Nanobody design against the Clp protease adapter ClpS

A leucine on one strand of ClpS offers the starting nanobody both a side chain to pack against and a backbone to hydrogen-bond with. The rest of the site spreads over neighboring strands and a helical face. All structures and binding effects here are computed estimates, and none has been tested by experiment.

Target sequence: MSESQVKENIRPVLDIEPPRDYKVIYLNDEVTTYEFVIESLLNVFNYDEDDAREKSLEINDEGAGVVAVLPFEIAEQKGVEVLMSARNHGYPLEVKLESN

Starting nanobody: QVQLVESGGGSVQAGGSLRLSCAASGSISSFYVLGWFRQAPGKEREGVAALIRESGGTYYADSVKGRFTVSLDNAKNTVYLQMNSLKPEDTALYYCAAIDKPLVDYSGGSAKVYWGQGTQVTVSA

Computed backbone of the complex, before any changes:
């Protein structure tokens, strides 16, 4: 039957493993306010207000919540931004990264 | 026990440049993140720039991207913030900050953030 050629640039792209993503995880605590968590989700992760409120409740109810899944360097950048902001406000919020 | 000491602040006209330095009393190699915050009069302290020591990755607030550069000199145990094209809105007390633990692989304990005392930057119109 007829030969078909797959373009070389398509094949190399299709054979590449996707970049490894990391979960950005907030850990619940009894001091960090809902307001801070909501604002961090809006400002750092571009949540809309309803999604940020829902995620904040999830973190409180479950003890932790995945707020984003991102390539490592972006996840690290955003996690560091939140952690430093939390400590700047005197909050003990912990932000962790785990491989997805 | 760890002390961070900022220097290099001062007054400059809009469009000017300043370089801030942050020297650590301990080895800077013991920190995971080194960064800069600022607090303008009547405002809360905000993040400006950060550097991840091992990877060399850098991060900037949108308001300073393209104008500010954070860098590290391991030999001098010092982190720098080069501030170009300064605007009156950049007027603030600038703090050096450091985080002692990586964020990957939860290992227990809280990450500590260490703060300097601040150096004043004033940009006149």
């Amino acid at each position: 039957m007829s030969e078909s050629q797959v373009k070389e640039n398509i094949r190399p792209v299709l054979d590449i493993e996707p970049p490894r993503d990391y979960k950005v995880i907030y850990l619940n605590d009894e001091v960090t306010t809902y307001e801070f968590v909501i604002e961090s989700l809006l400002n750092v992760f571009n949540y809309d207000e309803d999604d940020a409120r829902e995620k904040s409740l999830e973190i409180n109810d479950e003890g932790a919540g995945v707020v984003a899944v991102l390539p490592f360097e972006i996840a690290e950048q955003k996690g560091v931004e939140v952690l430093m902001s939390a400590r700047n406000h005197g909050y003990p919020l912990e932000v962790k990264l785990e491989s997805n | 026990q760890v002390q961070l000491v900022e220097s290099g602040g001062g007054s400059v006209q809009a469009g000017g440049s300043l370089r801030l330095s942050c020297a650590a009393s301990g080895s800077i190699s013991s920190f995971y993140v080194l960064g800069w915050f600022r607090q303008a009069p009547g405002k809360e302290r905000e993040g400006v720039a950060a550097l991840i020591r091992e990877s060399g990755g850098t991060y900037y607030a949108d308001s300073v991207k393209g104008r500010f550069t954070v860098s590290l000199d391991n030999a001098k145990n010092t982190v720098y913030l080069q501030m170009n094209s300064l605007k009156p809105e950049d007027t603030a007390l600038y703090y050096c900050a450091a985080i002692d633990k990586p964020l990957v692989d939860y290992s227990g304990g809280s990450a500590k953030v260490y703060w300097g005392q601040g150096t004043q930057v004033t940009v006149s119109a």

That leucine is target L97, and it meets binder L103 and V104 in CDR3. Along the helical face, target E76 meets CDR1 and CDR2, V80, L83 and M84 supply nonpolar surface, and N88 meets the framework. Numbering is sequential along each chain, with no antibody scheme. Swaps are always in the binder, and each mutant is compared with the working design, the best one so far.

Mutant 1. Y32->W changes a CDR1 tyrosine that packs against target E76 and hydrogen-bonds to it. If this swap is made, the binder is predicted to bind worse. No reliable pose emerges. Tryptophan is bulkier and lacks the hydroxyl, so it may be poorly placed to serve the carboxylate.

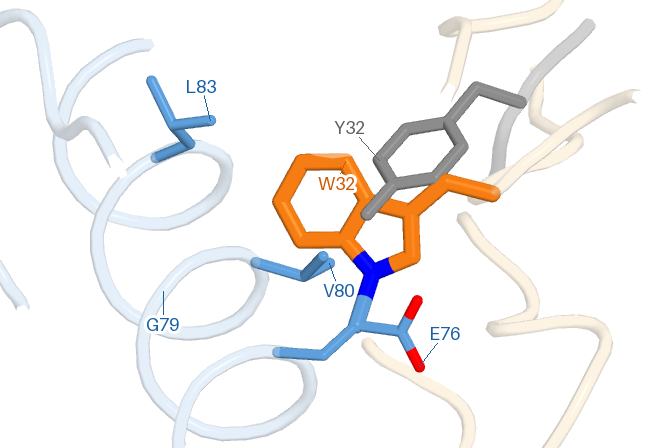
Y32->W near target E76, G79, V80 and L83, with the old side chain gray, the new one orange and target residues blue. Dashes in these pictures mark polar contacts in a single prediction; the text counts only contacts that most of the models share.

Mutant 2. I99->Y + V113->G alters two CDR3 residues, the first resting on target L83 and M84, the second on target R87. Our model estimates that the pair greatly diminishes binding, and it cannot place the binder with confidence. A ring might crowd the helix, while glycine gives up packing and may loosen the loop.

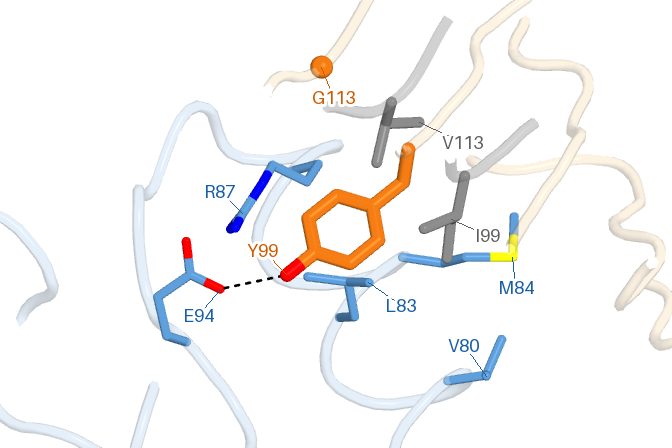
I99->Y + V113->G beside target L83, M84 and R87.

Mutant 3. I99->V + L103->T shortens both the contact with target L83 and M84 and the leucine that lies on target G79, V80 and L97 and pairs with the L97 backbone. Should the binder carry both, its predicted affinity falls steeply. The pose is uncertain, but two smaller side chains, one now polar, plausibly leave nonpolar surface uncovered.

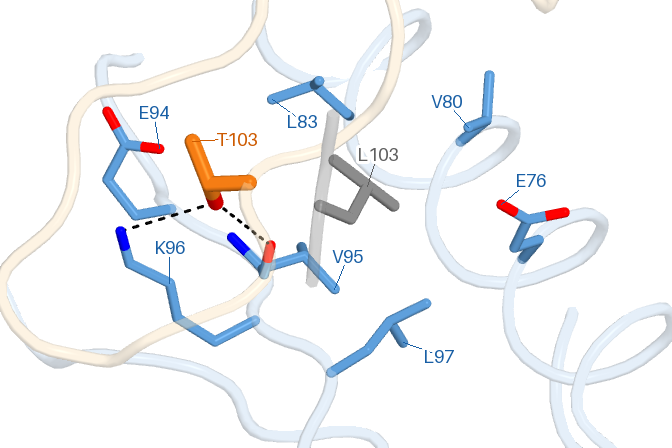
L103->T among target V80, L83, V95 and L97.

Mutant 4. A97->S + L103->V changes a CDR3 alanine that grazes target M84, along with the same leucine. Predicted binding under this pair is impaired, again without a dependable pose. Valine is still nonpolar but may lack the reach to bridge helix and strand, though the serine could also be responsible.

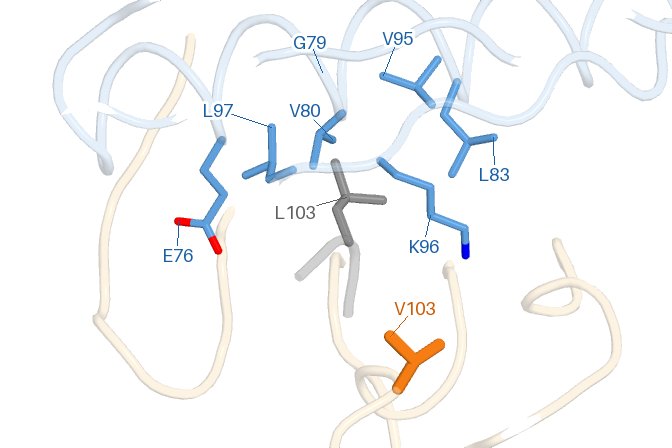
L103->V laid onto the earlier design's pose, near target G79, V80 and L97.

Mutant 5. I99->L + V104->L + D105->S changes CDR3 residues that respectively touch target L83 and M84, pack on target F72 and L97, and brush target L97. This variant's modeled binding is stronger than the working design's. Binder L99 keeps L83, L104 reaches target Y22, and S105 grazes target K96. Binder A111 gains target L83, while Y106 loses its packing on K96. Longer reach at 104 or shedding a charge near target E98 may help, but the effects cannot be separated. All three swaps carry forward.

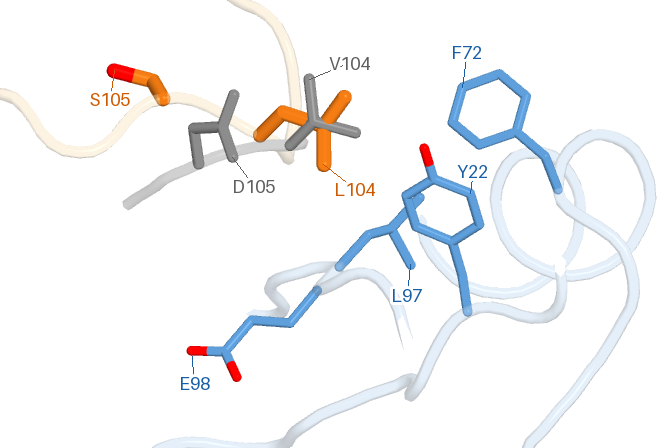
V104->L + D105->S beside target Y22, F72, L97 and E98.

Mutant 6. L103->D + S105->Q replaces the leucine on target G79, V80 and L97 and the serine grazing target K96. For this variant, predicted affinity declines sharply and no pose is trustworthy. The likely cost is a carboxylate stripped of water against a nonpolar patch, although the glutamine may contribute.

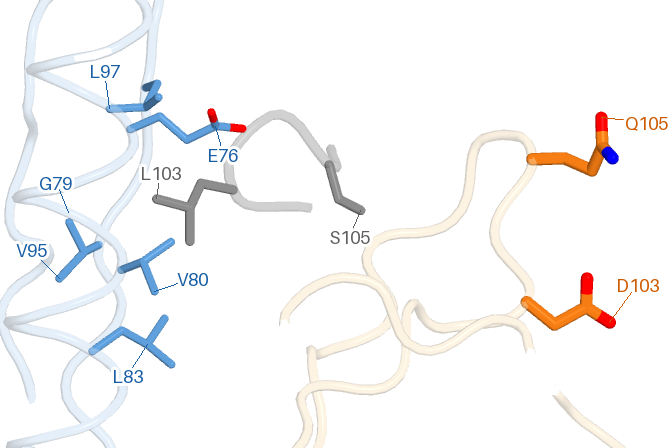
L103->D + S105->Q laid onto the earlier design's pose, near target G79, V80 and L97.

Mutant 7. Y32->W returns on the revised binder, where the tyrosine still packs and hydrogen-bonds with target E76. If it is made here, the binder is again expected to bind worse, with an unresolved pose. The same result on two backgrounds suggests that tyrosine's shape or hydroxyl matters.

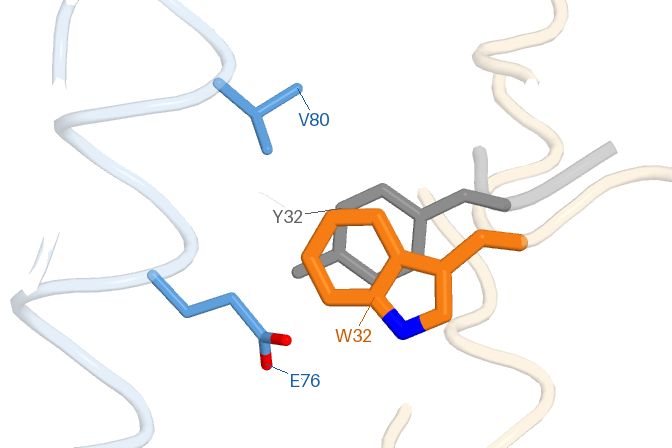
Y32->W next to target E76 and V80.

Mutant 8. S110->P removes a CDR3 serine that hydrogen-bonds to target E94. Our model estimates that this single swap boosts binding greatly. Proline only brushes E94, and binder V33 gains packing on target M84. Those contacts hardly explain so large a gain. Proline may instead stiffen the loop beside binder A111, whose backbone bonds to target R87 and E94. P110 joins the working design.

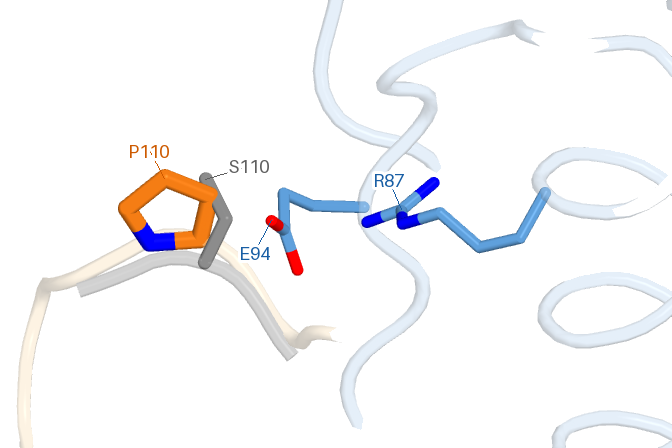
S110->P beside target R87 and E94.

Mutant 9. A97->L + L104->W enlarges the alanine grazing target M84 and the leucine now lying on target Y22, F72 and L97. Should the binder carry both, its predicted affinity holds about steady. The new leucine packs on M84, as does binder A50, and binder I52 gains target V80, but the tryptophan keeps only F72. Binder V33 loses M84, A111 loses target L83, and E44 loses a hydrogen bond to target H89. Binder K101 also nears the like-charged target K96. Gains and losses seem to cancel, and neither swap is kept.

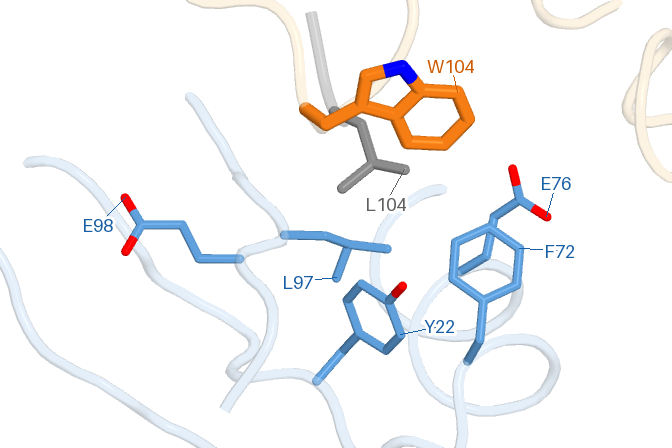
L104->W near target Y22, F72 and L97.

Mutant 10. I52->N + L103->M changes a CDR2 residue packed on target E76 and the leucine on target G79, V80 and L97. Predicted binding under these swaps is badly impaired. Asparagine hydrogen-bonds to E76, and methionine keeps the leucine's partners while adding E76. Elsewhere, however, binder Y32, V33 and R45 lose packing on target V80, M84 and N88, respectively. The local gains may come at the price of a poorer seat along the helix.

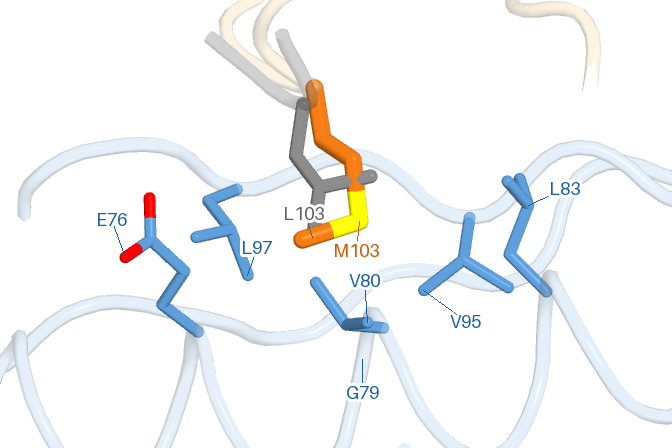
L103->M among target E76, G79, V80 and L97.

Mutant 11. V33->A + L103->P changes the CDR1 valine on target V80 and M84, together with the same leucine. This variant's computed binding is far weaker than the working design's. Alanine only skims V80, proline retains only target L97, and binder A111 loses target L83. Both swaps uncover the helix, which probably explains the drop, and proline also lacks a backbone NH for strand pairing.

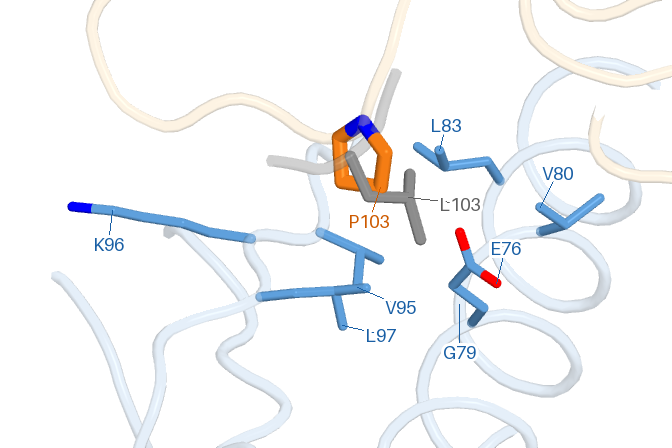
L103->P near target G79, V80 and L97.

Mutant 12. V33->I + V113->N alters the valine on target V80 and M84 and the one now on target M84 and R87. For this variant, predicted affinity declines steeply, with no credible pose. Isoleucine may overfill a snug spot, or asparagine may be too polar for the methionine and the arginine's hydrocarbon stem.

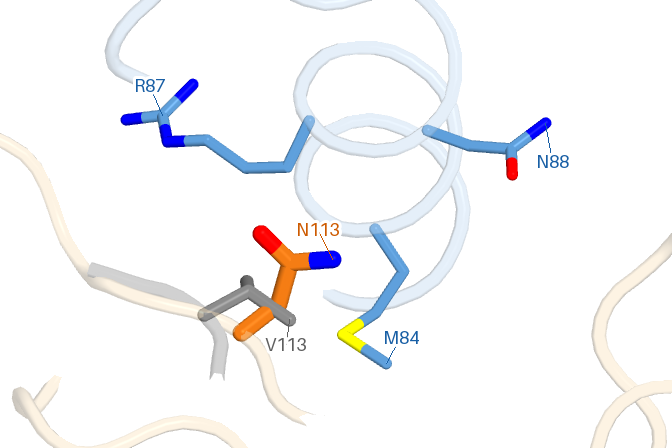
V113->N beside target M84, R87 and N88.

Mutant 13. L99->M + G109->S changes the leucine currently on target L83 and M84 and a CDR3 glycine with no lasting target contact. If both swaps are made, the binder is predicted to bind worse. Methionine keeps both partners, serine grazes target E94, and binder Y106 regains target K96, so the contacts do not explain the loss. The loop may need glycine's backbone freedom just before P110.

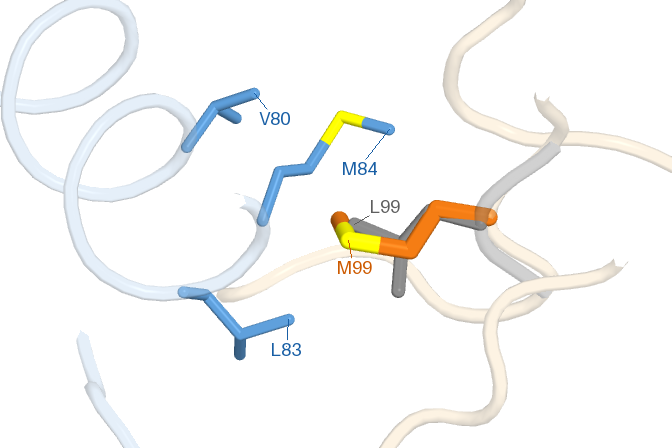
L99->M against target V80, L83 and M84.

Mutant 14. G57->S + P102->S changes a CDR2 and a CDR3 residue, neither in steady contact with ClpS. Our model estimates that the pair boosts binding. Binder S57 brushes target E73, and S102 still makes no steady contact. Farther along CDR3, S105 gains a backbone hydrogen bond to target K96, while Y106 packs on K96 and hydrogen-bonds to target E98. Removing the proline may let the loop settle along the strand, though neither swap is tested alone. Both carry forward.

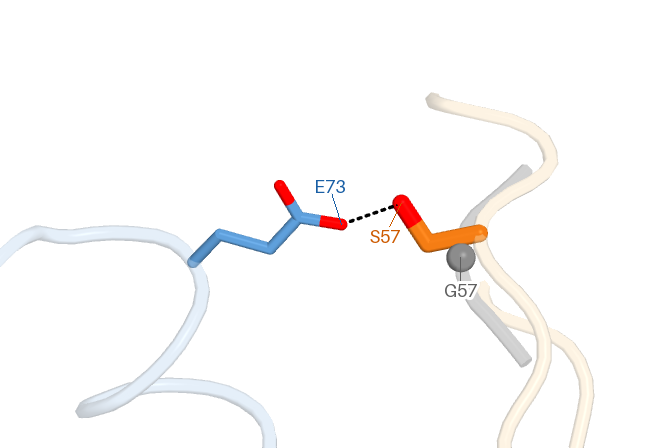
G57->S near target E73.

Mutant 15. Y59->M + L99->M replaces a CDR2 tyrosine resting on target Q77 and the leucine now resting on target L83. Should the binder carry both, its predicted affinity rises. Binder M59 covers Q77 and target V80, S57 gains a hydrogen bond to Q77, and M99 stays on L83, while L103 loses a contact with target V95. A flexible side chain at 59 may fit the helix better. L99->M also appears in mutant 13 with the opposite outcome, so its own effect is unclear. Both swaps are kept.

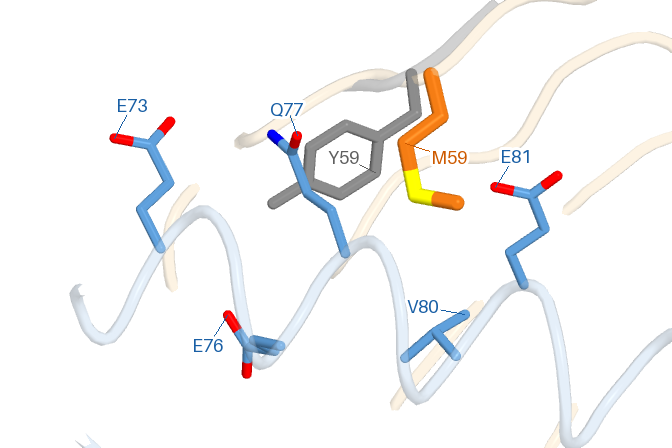
Y59->M beside target E76, Q77 and V80.

Mutant 16. Y32->L + L104->V replaces the tyrosine that bonds to target E76 and packs on E76 and V80, and the leucine on target Y22, F72 and L97. Predicted binding under this pair is impaired. Binder L32 only grazes its partners, V104 keeps just L97, and Y106 loses its packing on target K96. New packing of binder S57 on target Q77 and M99 on target M84 apparently cannot make up for these losses and the missing hydrogen bond.

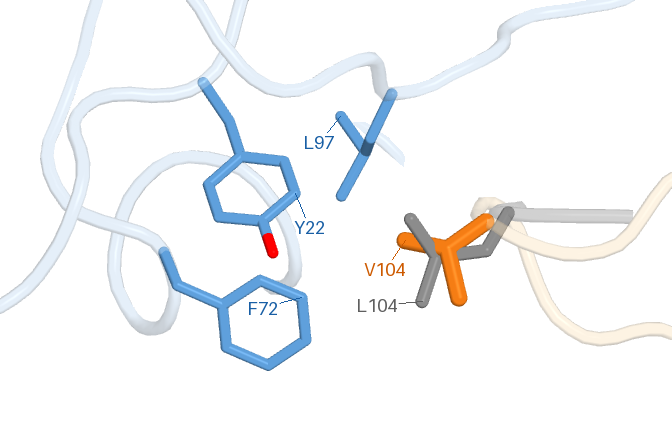
L104->V near target Y22, F72 and L97.

Mutant 17. L104->N alone puts an amide in place of the leucine on target Y22, F72 and L97. This variant's modeled binding is about on par with the working design's, which stays unchanged. Asparagine keeps only L97, so the contacts with the two aromatic rings appear dispensable. That points to Y32->L as the likelier cost in mutant 16.

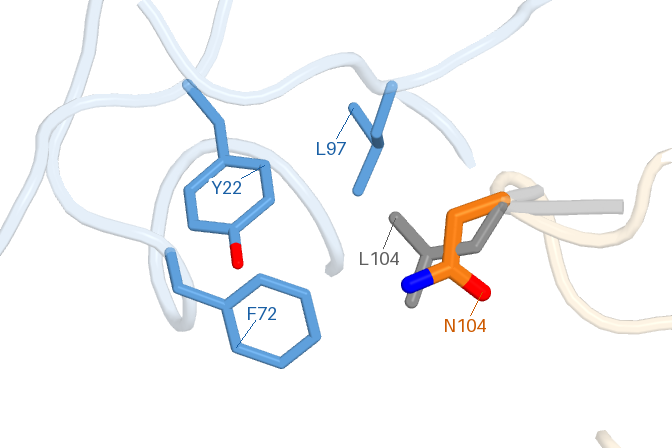
L104->N near target Y22, F72 and L97.

Mutant 18. Y32->L + L104->F again changes the tyrosine on target E76 and V80 and the leucine on target Y22, F72 and L97. For this variant, predicted affinity declines. Phenylalanine keeps all three partners, but L32 has no steady contact. Binder I52, M99 and L103 gain target V80, M84 and E76, respectively, while V33 loses M84 and S57 loses its bond to target Q77. With the packing at 104 intact, the missing tyrosine is the likelier cause.

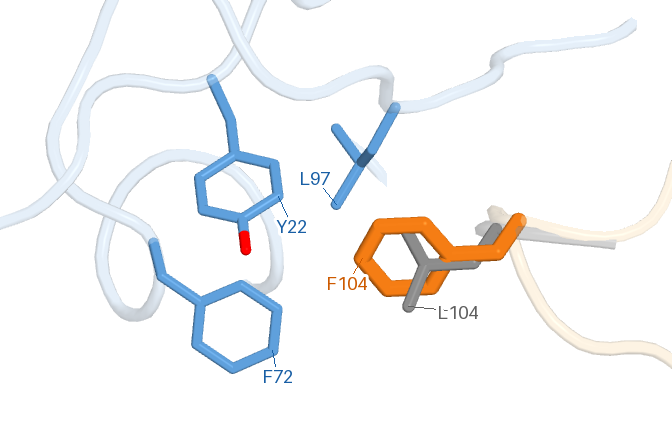
L104->F near target Y22, F72 and L97.

The best design overall is mutant 15, which has a confidently modeled interface and is predicted to bind far better than the start. It carries G57->S + Y59->M + I99->M + P102->S + V104->L + D105->S + S110->P.

Final nanobody: QVQLVESGGGSVQAGGSLRLSCAASGSISSFYVLGWFRQAPGKEREGVAALIRESGSTMYADSVKGRFTVSLDNAKNTVYLQMNSLKPEDTALYYCAAMDKSLLSYSGGPAKVYWGQGTQVTVSA

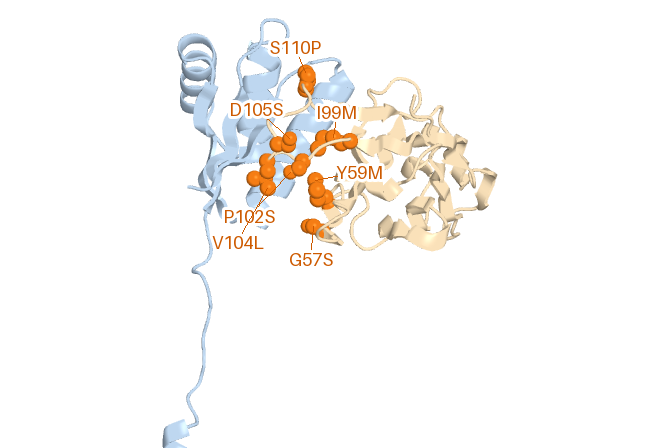
The final complex, with ClpS pale blue, the binder pale orange and side chains that differ from the start shown as orange spheres.

The predictions favor a binder that covers the nonpolar helical face of ClpS while laying CDR3 along the adjacent strand. Keep leucine at binder 103, packed on target G79, V80 and L97 and backbone-paired with L97. Every mutant that replaces it fares worse, although each carries a second swap. Keep tyrosine at binder 32 for target E76, and small nonpolar side chains at 33 and 113, where valines meet target V80, M84 and R87. Leucine or methionine suits binder 99 against target L83, while 104 tolerates varied side chains.

Around this core, the favored design has binder S57 and M59 at target Q77, S105 and Y106 along target K96 and E98, and framework F37, R45 and W115 on target N88. In CDR3, the models favor proline at 110, the clearest single-swap gain, and more tentatively glycine at 109 and serine at 102. They argue against shrinking or charging position 103, putting tryptophan or leucine at 32, and accepting a new local contact that loosens packing along the helix.